# Editing a nanobody against a Sporosarcina DUF2508 protein

The target is a DUF2508 domain-containing protein from Sporosarcina.

Target sequence: MIKEAVSRKSKLKRIFDDRLRSLMTATRDEWEQAKVIENHLDDYDQEVFIRRKITESKHFYLYKEAKARNLGRD

Starting nanobody (the binder), numbered sequentially: EVQLVESGGGLVQPGGSLRLSCVGSGRTFNELDVGWYRQAPGQEPEFLARIQPDGRTRYADSVKGRFTISRDLAKSTVYLQMDYLKPEDTAVYYCNAFNKATMTVAWGQGTQVTVSS

Nothing here is measured in a lab: every structure and every outcome is a computed prediction.

## D33I/R50M/F98W

Problem: Does D33I/R50M/F98W bring about stronger predicted binding than the starting nanobody's?

Solution: No, predicted binding weakens. The edits add hydrophobic side chains to CDR1, CDR2 and CDR3, but neither version settles convincingly on the target, so contacts cannot explain the decline. The start remains the working design.

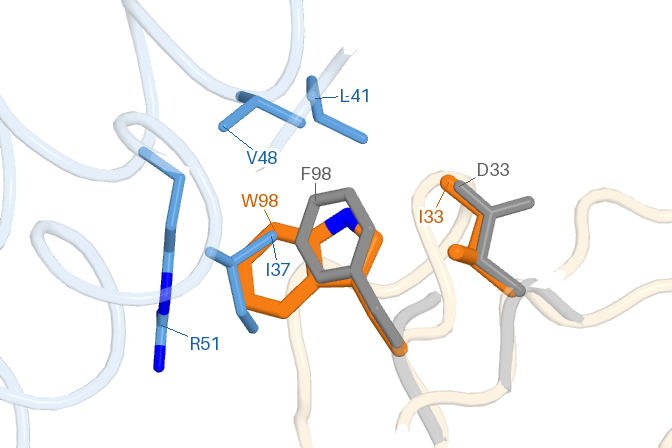
F98W and D33I near target Ile37, Leu41, Val48 and Arg51, with the old binder laid onto the new pose, old side chains gray, new ones orange and target residues blue. Throughout, dashed lines are the polar contacts of just the one model drawn; some don't hold up in repeat predictions, and the text doesn't count them.

## D33S/F98P/M103W

Problem: Is complex formation predicted to be favoured or disfavoured by D33S/F98P/M103W?

Solution: Favoured, and this mutant becomes the working design. A well-defined complex now appears. In CDR1, Ser33 hydrogen-bonds to the target's His40. In CDR3, Pro98 rests against target Ile37 and His40, while Trp103 covers target Ile37, Glu47, Val48 and Arg51. Small side chains plausibly leave room for the histidine, and a broad indole suits the partly hydrophobic helical surface nearby, but no single edit can take the credit.

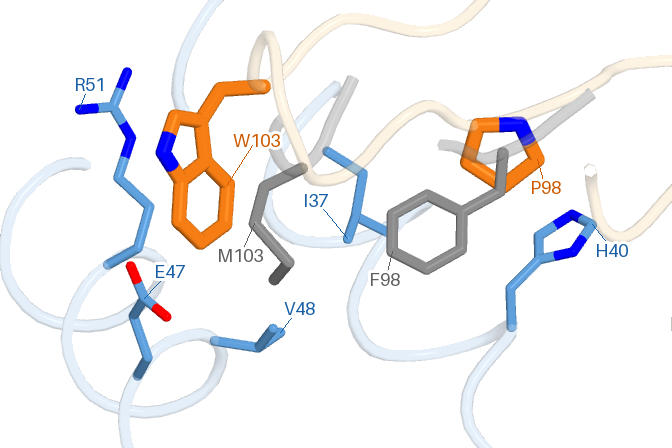
M103W and F98P near target Ile37, His40, Glu47, Val48 and Arg51, with the old binder laid onto the new pose.

## V34Y/P98W

Problem: Is V34Y/P98W predicted to be deleterious to binding?

Solution: Yes, deleterious, so the mutant is dropped. The binder's Val34 only grazes target His40, and its Pro98 fits against target Ile37 and His40. With large aromatics at both positions, the placement becomes uncertain, perhaps through crowding.

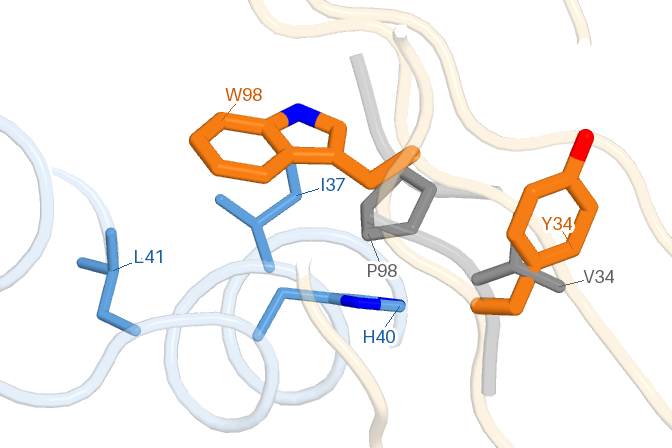
P98W and V34Y near target Ile37, His40 and Leu41.

## S33T/P98F/N99S

Problem: Should I expect S33T/P98F/N99S to boost binding?

Solution: No, expect a steep decline; the working design stays. No reliable complex emerges. The binder's Asn99 only brushes target Ile37, so suspicion falls more on Ser33 and Pro98, which both lie against target His40 and both become bulkier.

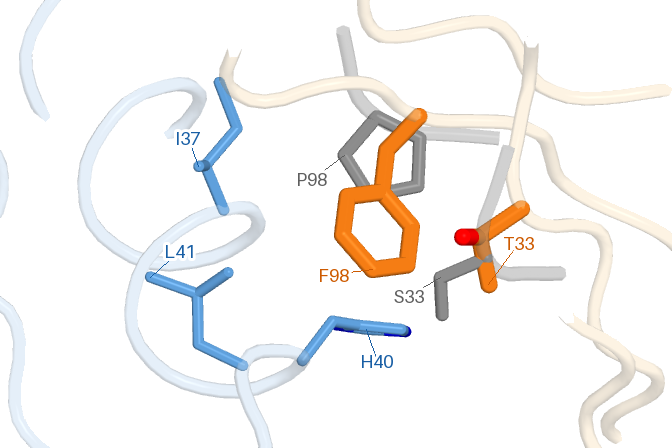
P98F and S33T near target Ile37, His40 and Leu41.

## S33F/V34I/G35D

Problem: If the S33F/V34I/G35D mutant were made, would it be expected to lose grip on the target?

Solution: Yes, its predicted grip loosens greatly, and it is discarded. All of these CDR1 positions border target His40. Phenylalanine cannot supply Ser33's hydrogen bond, and aspartate adds bulk and charge where glycine has no side chain. Either could explain why the docking turns uncertain.

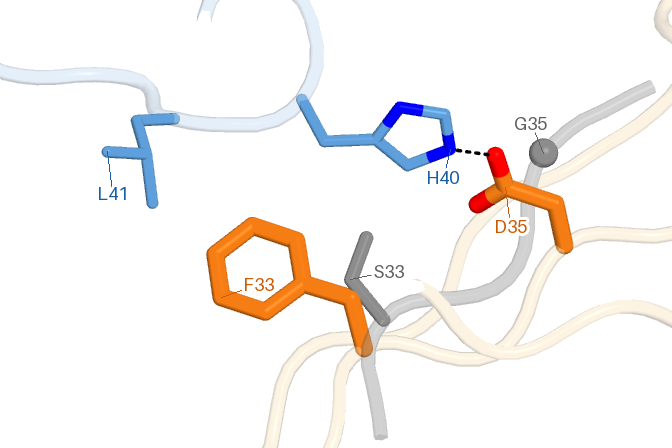
S33F and G35D near target His40 and Leu41.

## S33A/G35M/V105I

Problem: Does S33A/G35M/V105I bring about stronger predicted binding than the working design's?

Solution: No, predicted binding weakens sharply, and the edits are dropped. The binder's Val105, in CDR3, lies along target Gln33, Val36 and Ile37, with a backbone hydrogen bond to that glutamine. The mutant has no dependable placement. Isoleucine is a mild change, so the missing hydroxyl at 33 or the long methionine at 35 may matter more.

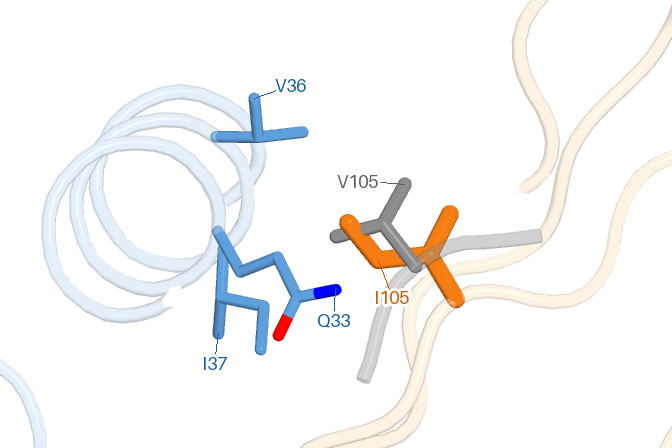
V105I near target Gln33, Val36 and Ile37.

## P98F/N99S/W103M

Problem: Is complex formation predicted to be favoured or disfavoured by P98F/N99S/W103M?

Solution: Strongly disfavoured, so the working design stands. Binder positions 98 and 103 revert to their starting residues, and the defined complex disappears. Keeping Ser33 is evidently not enough. A flexible methionine probably covers target Ile37 and Val48 less well than tryptophan, though the other edits cloud that comparison.

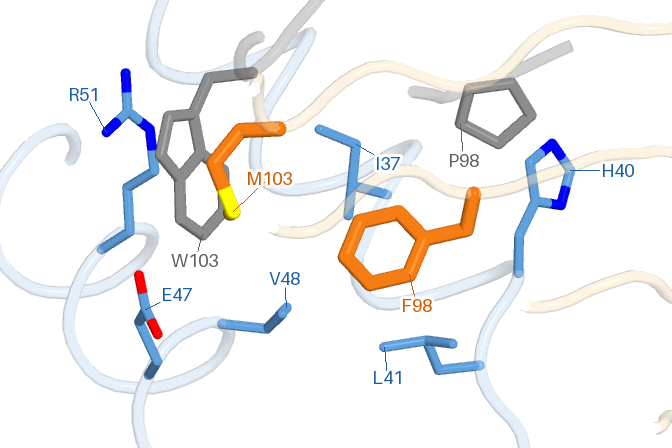
W103M and P98F near target Ile37, His40, Leu41, Glu47, Val48 and Arg51.

## N96E

Problem: Is N96E predicted to be deleterious to binding?

Solution: Yes, severely, and it is rejected. The binder's Asn96, at the base of CDR3, hydrogen-bonds to target His40. With glutamate, no convincing complex forms. Although an acid can pair with histidine, this spot seems to need the shorter, neutral amide.

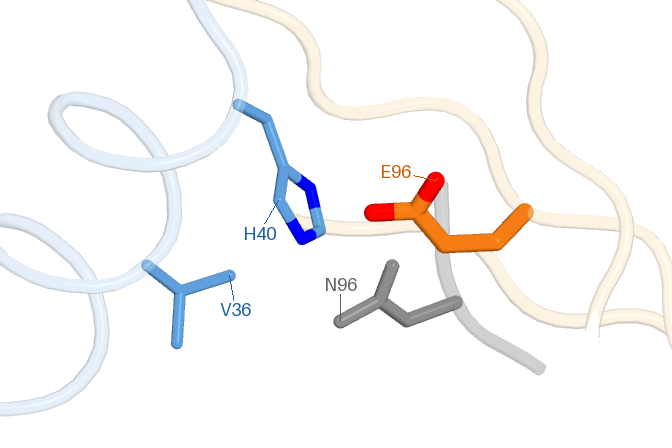
N96E near target Val36 and His40.

## S33Y/R50K/Q52I

Problem: Should I expect S33Y/R50K/Q52I to boost binding?

Solution: No, expect a large decline; the working design is unchanged. In CDR2, Arg50 hydrogen-bonds to the backbone of target Asn39 and His40 and forms a salt bridge with target Asp42. The binder's Gln52 hydrogen-bonds to that aspartate and the His40 backbone. The mutant cannot be placed reliably, perhaps because it disturbs this polar network, or because Tyr33 crowds the histidine.

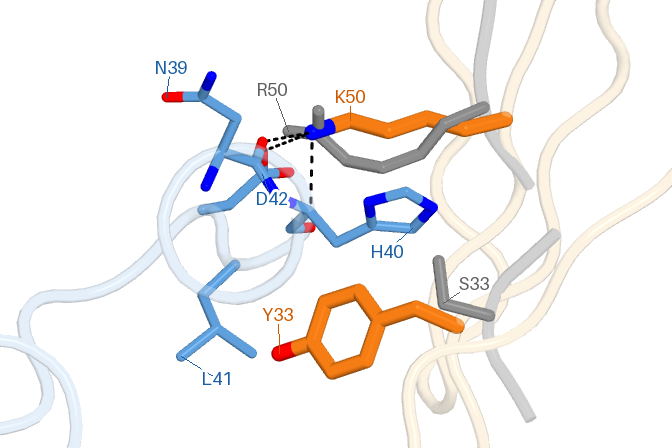
R50K and S33Y near target Asn39, His40, Leu41 and Asp42.

## G35D

Problem: If the G35D mutant were made, would it be expected to lose grip on the target?

Solution: Yes, its predicted grip loosens drastically, so glycine stays. The binder's Gly35 hardly meets target His40, yet aspartate alone leaves the complex ill-defined. Glycine may be valuable for the space it leaves. This edit could by itself account for the S33F/V34I/G35D result.

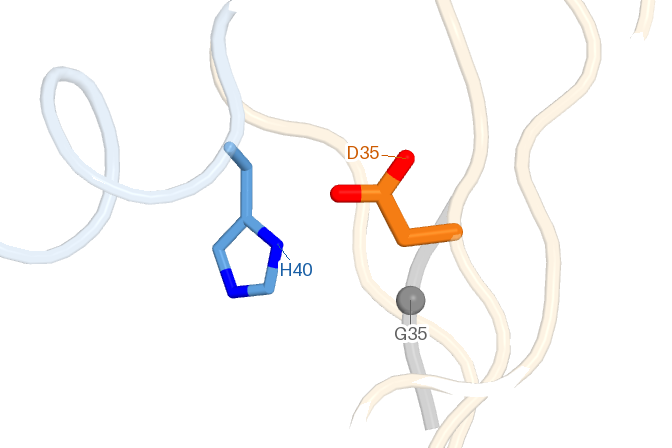
G35D near target His40.

## K100R

Problem: Does K100R bring about stronger predicted binding than the working design's?

Solution: Yes, stronger binding is predicted, and this becomes the working design. Like the lysine, Arg100 in CDR3 forms salt bridges with target Asp45 and Glu47 and touches target Val48. Its broad guanidinium may span the acids better.

Contacts also shift elsewhere. In the binder's framework, Tyr37 now leans on target Val36 and hydrogen-bonds to target Asn39, and Glu44 pairs with target Arg28. The binder's Arg50 loses its bond to the Asn39 backbone.

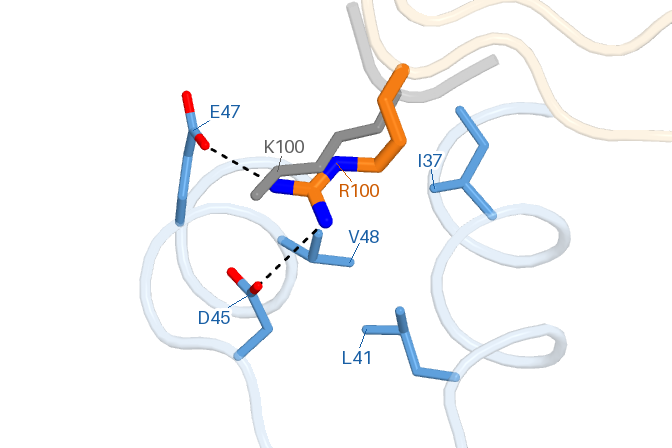
K100R near target Ile37, Leu41, Asp45, Glu47 and Val48.

## Q52A/N99S

Problem: Is complex formation predicted to be favoured or disfavoured by Q52A/N99S?

Solution: Neither; it is about the same, and the working design stays. Alanine gives up Gln52's hydrogen bonds to target His40 and Asp42, but the binder's Arg58 gains a salt bridge to that aspartate, which may compensate. The binder's Ser99 skims target Ile37 just as asparagine does, so N99S is an unlikely cause of the earlier declines.

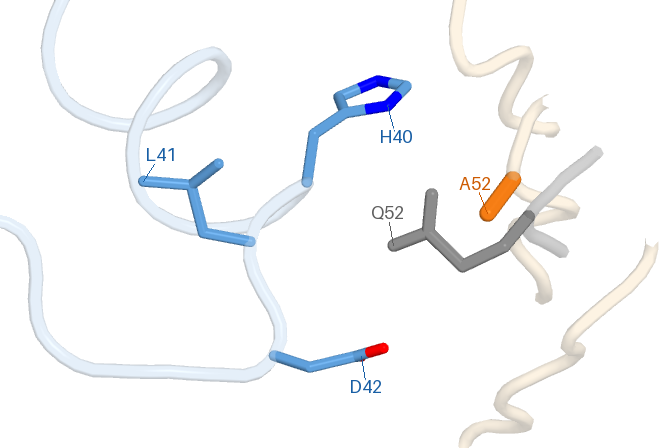
Q52A near target His40, Leu41 and Asp42.

## S33T/V105T

Problem: Is S33T/V105T predicted to be deleterious to binding?

Solution: Yes, highly deleterious, and it is dropped. The binder's Thr33 loses the hydrogen bond to target His40. Its Thr105 adds one to target Gln33 but no longer lies against target Ile37. The binder's Tyr37 shifts from target Val36 and Asn39 to His40, and the salt bridge to target Arg28 goes. Together, the extra methyl at 33 and the new polarity at 105 seem to unsettle the fit.

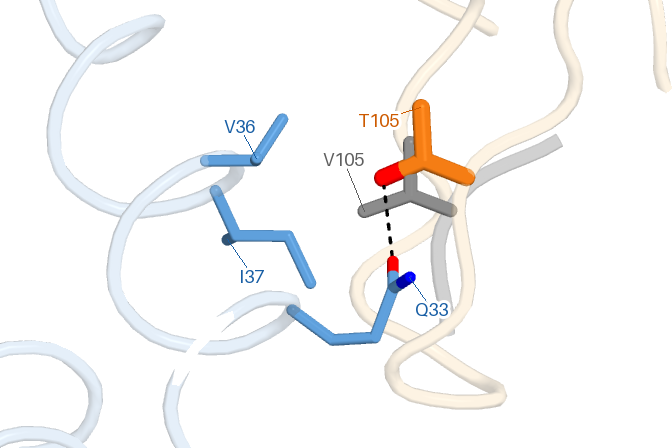
V105T near target Gln33, Val36 and Ile37.

## P98F

Problem: Should I expect P98F to boost binding?

Solution: No, expect a major decline, so proline stays. The binder's Phe98 touches target Ile37 as well as His40, where proline now touches only the histidine. However, the binder's Arg100 loses target Glu47 and Val48, and its Trp103 loses Glu47. The bulkier, less constrained residue probably displaces the rest of CDR3, so a local gain costs contacts further along.

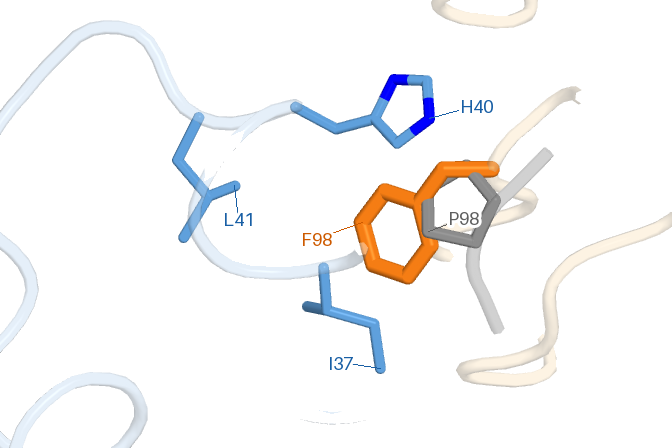
P98F near target Ile37, His40 and Leu41.

## R100Y

Problem: If the R100Y mutant were made, would it be expected to lose grip on the target?

Solution: Yes, its predicted grip loosens markedly, and arginine is kept. Tyrosine cannot form salt bridges with target Asp45 and Glu47, and the mutant finds no trustworthy placement. Since lysine and arginine both support a complex, positive charge appears to be what this position needs.

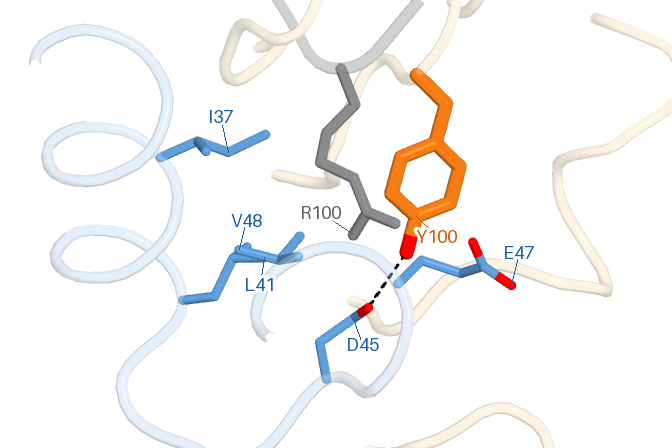
R100Y near target Ile37, Leu41, Asp45, Glu47 and Val48.

## Q52P/R100K

Problem: Does Q52P/R100K bring about stronger predicted binding than the working design's?

Solution: No, predicted binding is far weaker, and the edits are discarded. The complex is no longer well defined. Lys100 has already paired with target Asp45 and Glu47 in an earlier design, so Pro52 is the likelier problem. As alanine is tolerated there, proline may act by distorting the CDR2 backbone near target Asp42.

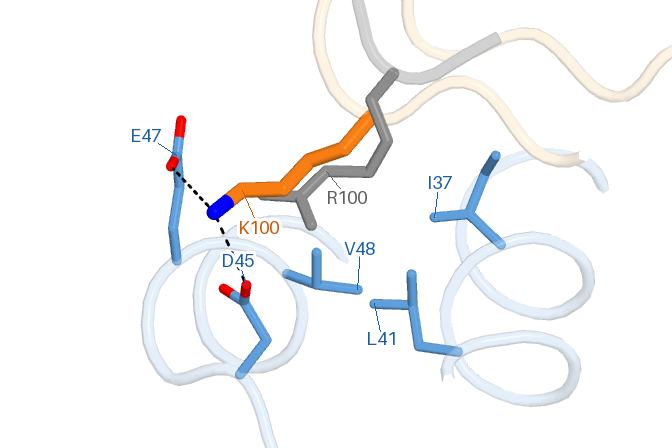
R100K near target Ile37, Leu41, Asp45, Glu47 and Val48.

## P98Q

Problem: Is complex formation predicted to be favoured or disfavoured by P98Q?

Solution: Heavily disfavoured, so the working design holds. Replacing the binder's compact ring against target His40 with flexible, polar glutamine leaves the docking uncertain. Taken with P98F, this suggests that proline's small size and rigidity help shape CDR3.

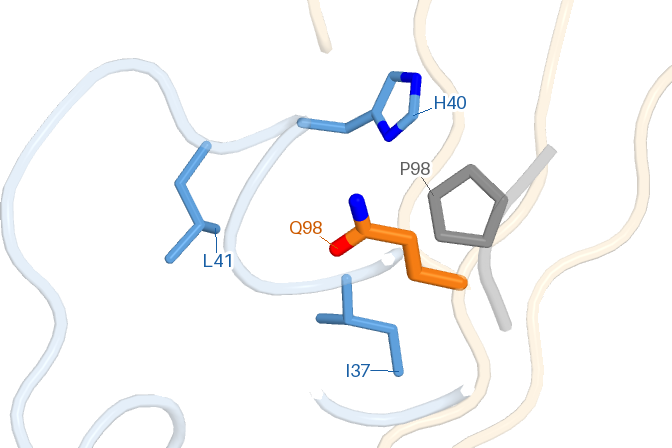
P98Q near target Ile37, His40 and Leu41.

## V34I/R50V

Problem: Is V34I/R50V predicted to be deleterious to binding?

Solution: No, it is predicted to be advantageous, and it becomes the working design. The binder's Ile34 only grazes target His40, as valine does. Its Val50 stays against that histidine but gives up arginine's salt bridge to target Asp42, which the binder's Arg58 takes over. A compact hydrophobic residue may suit the histidine ring while a neighbour supplies the charge, though neither edit is tested alone.

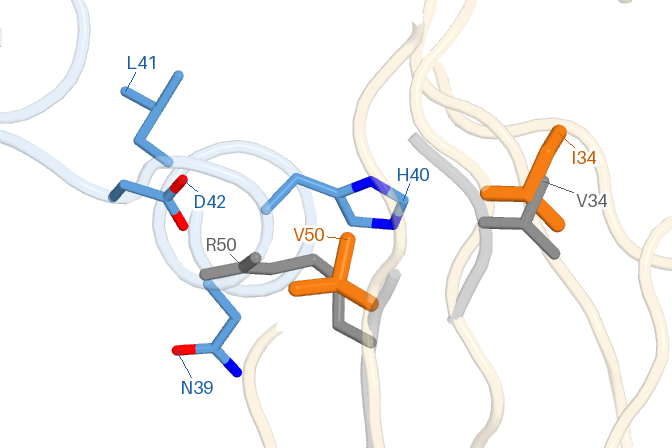
R50V and V34I near target Asn39, His40, Leu41 and Asp42.

## What this target wants

The best design carries D33S/V34I/R50V/F98P/K100R/M103W. It has a confidently modelled interface and far better predicted binding than the start.

Final sequence: EVQLVESGGGLVQPGGSLRLSCVGSGRTFNELSIGWYRQAPGQEPEFLAVIQPDGRTRYADSVKGRFTISRDLAKSTVYLQMDYLKPEDTAVYYCNAPNRATWTVAWGQGTQVTVSS

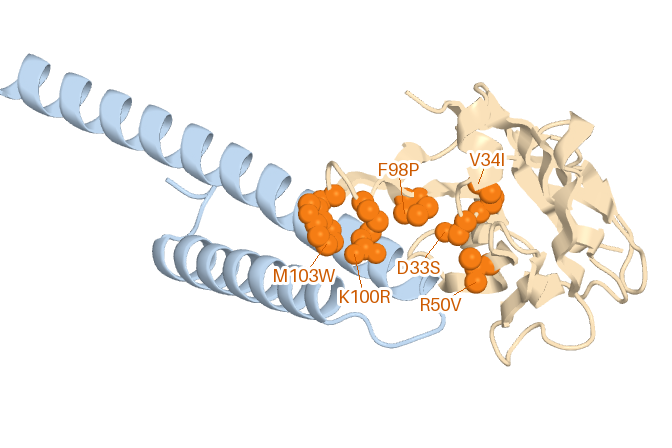
The whole final complex, with the target pale blue, the binder pale orange and side chains that differ from the start as orange spheres.

The predictions favour surrounding target His40 with compact side chains. The binder's Ser33 and Asn96 provide hydrogen bonds, Val50 and Pro98 provide close contact, and Gly35 appears to leave room.

Along the target's helices, they favour hydrophobic cover: binder Trp103 over Ile37, Glu47, Val48 and Arg51, and binder Val105 along Gln33, Val36 and Ile37. The framework's Tyr37 and Trp107 also meet target Val36.

Opposite the target's acids, they favour positive charge. Binder position 100 faces Asp45 and Glu47, with arginine preferred to lysine, while binder Arg56 and Arg58 pair with Asp42.

On the binder, the predictions argue most directly against acids at 35 and 96, phenylalanine or glutamine at 98, and an uncharged aromatic at 100. Combined edits also caution against replacing Ser33, or introducing proline at 52 or threonine at 105.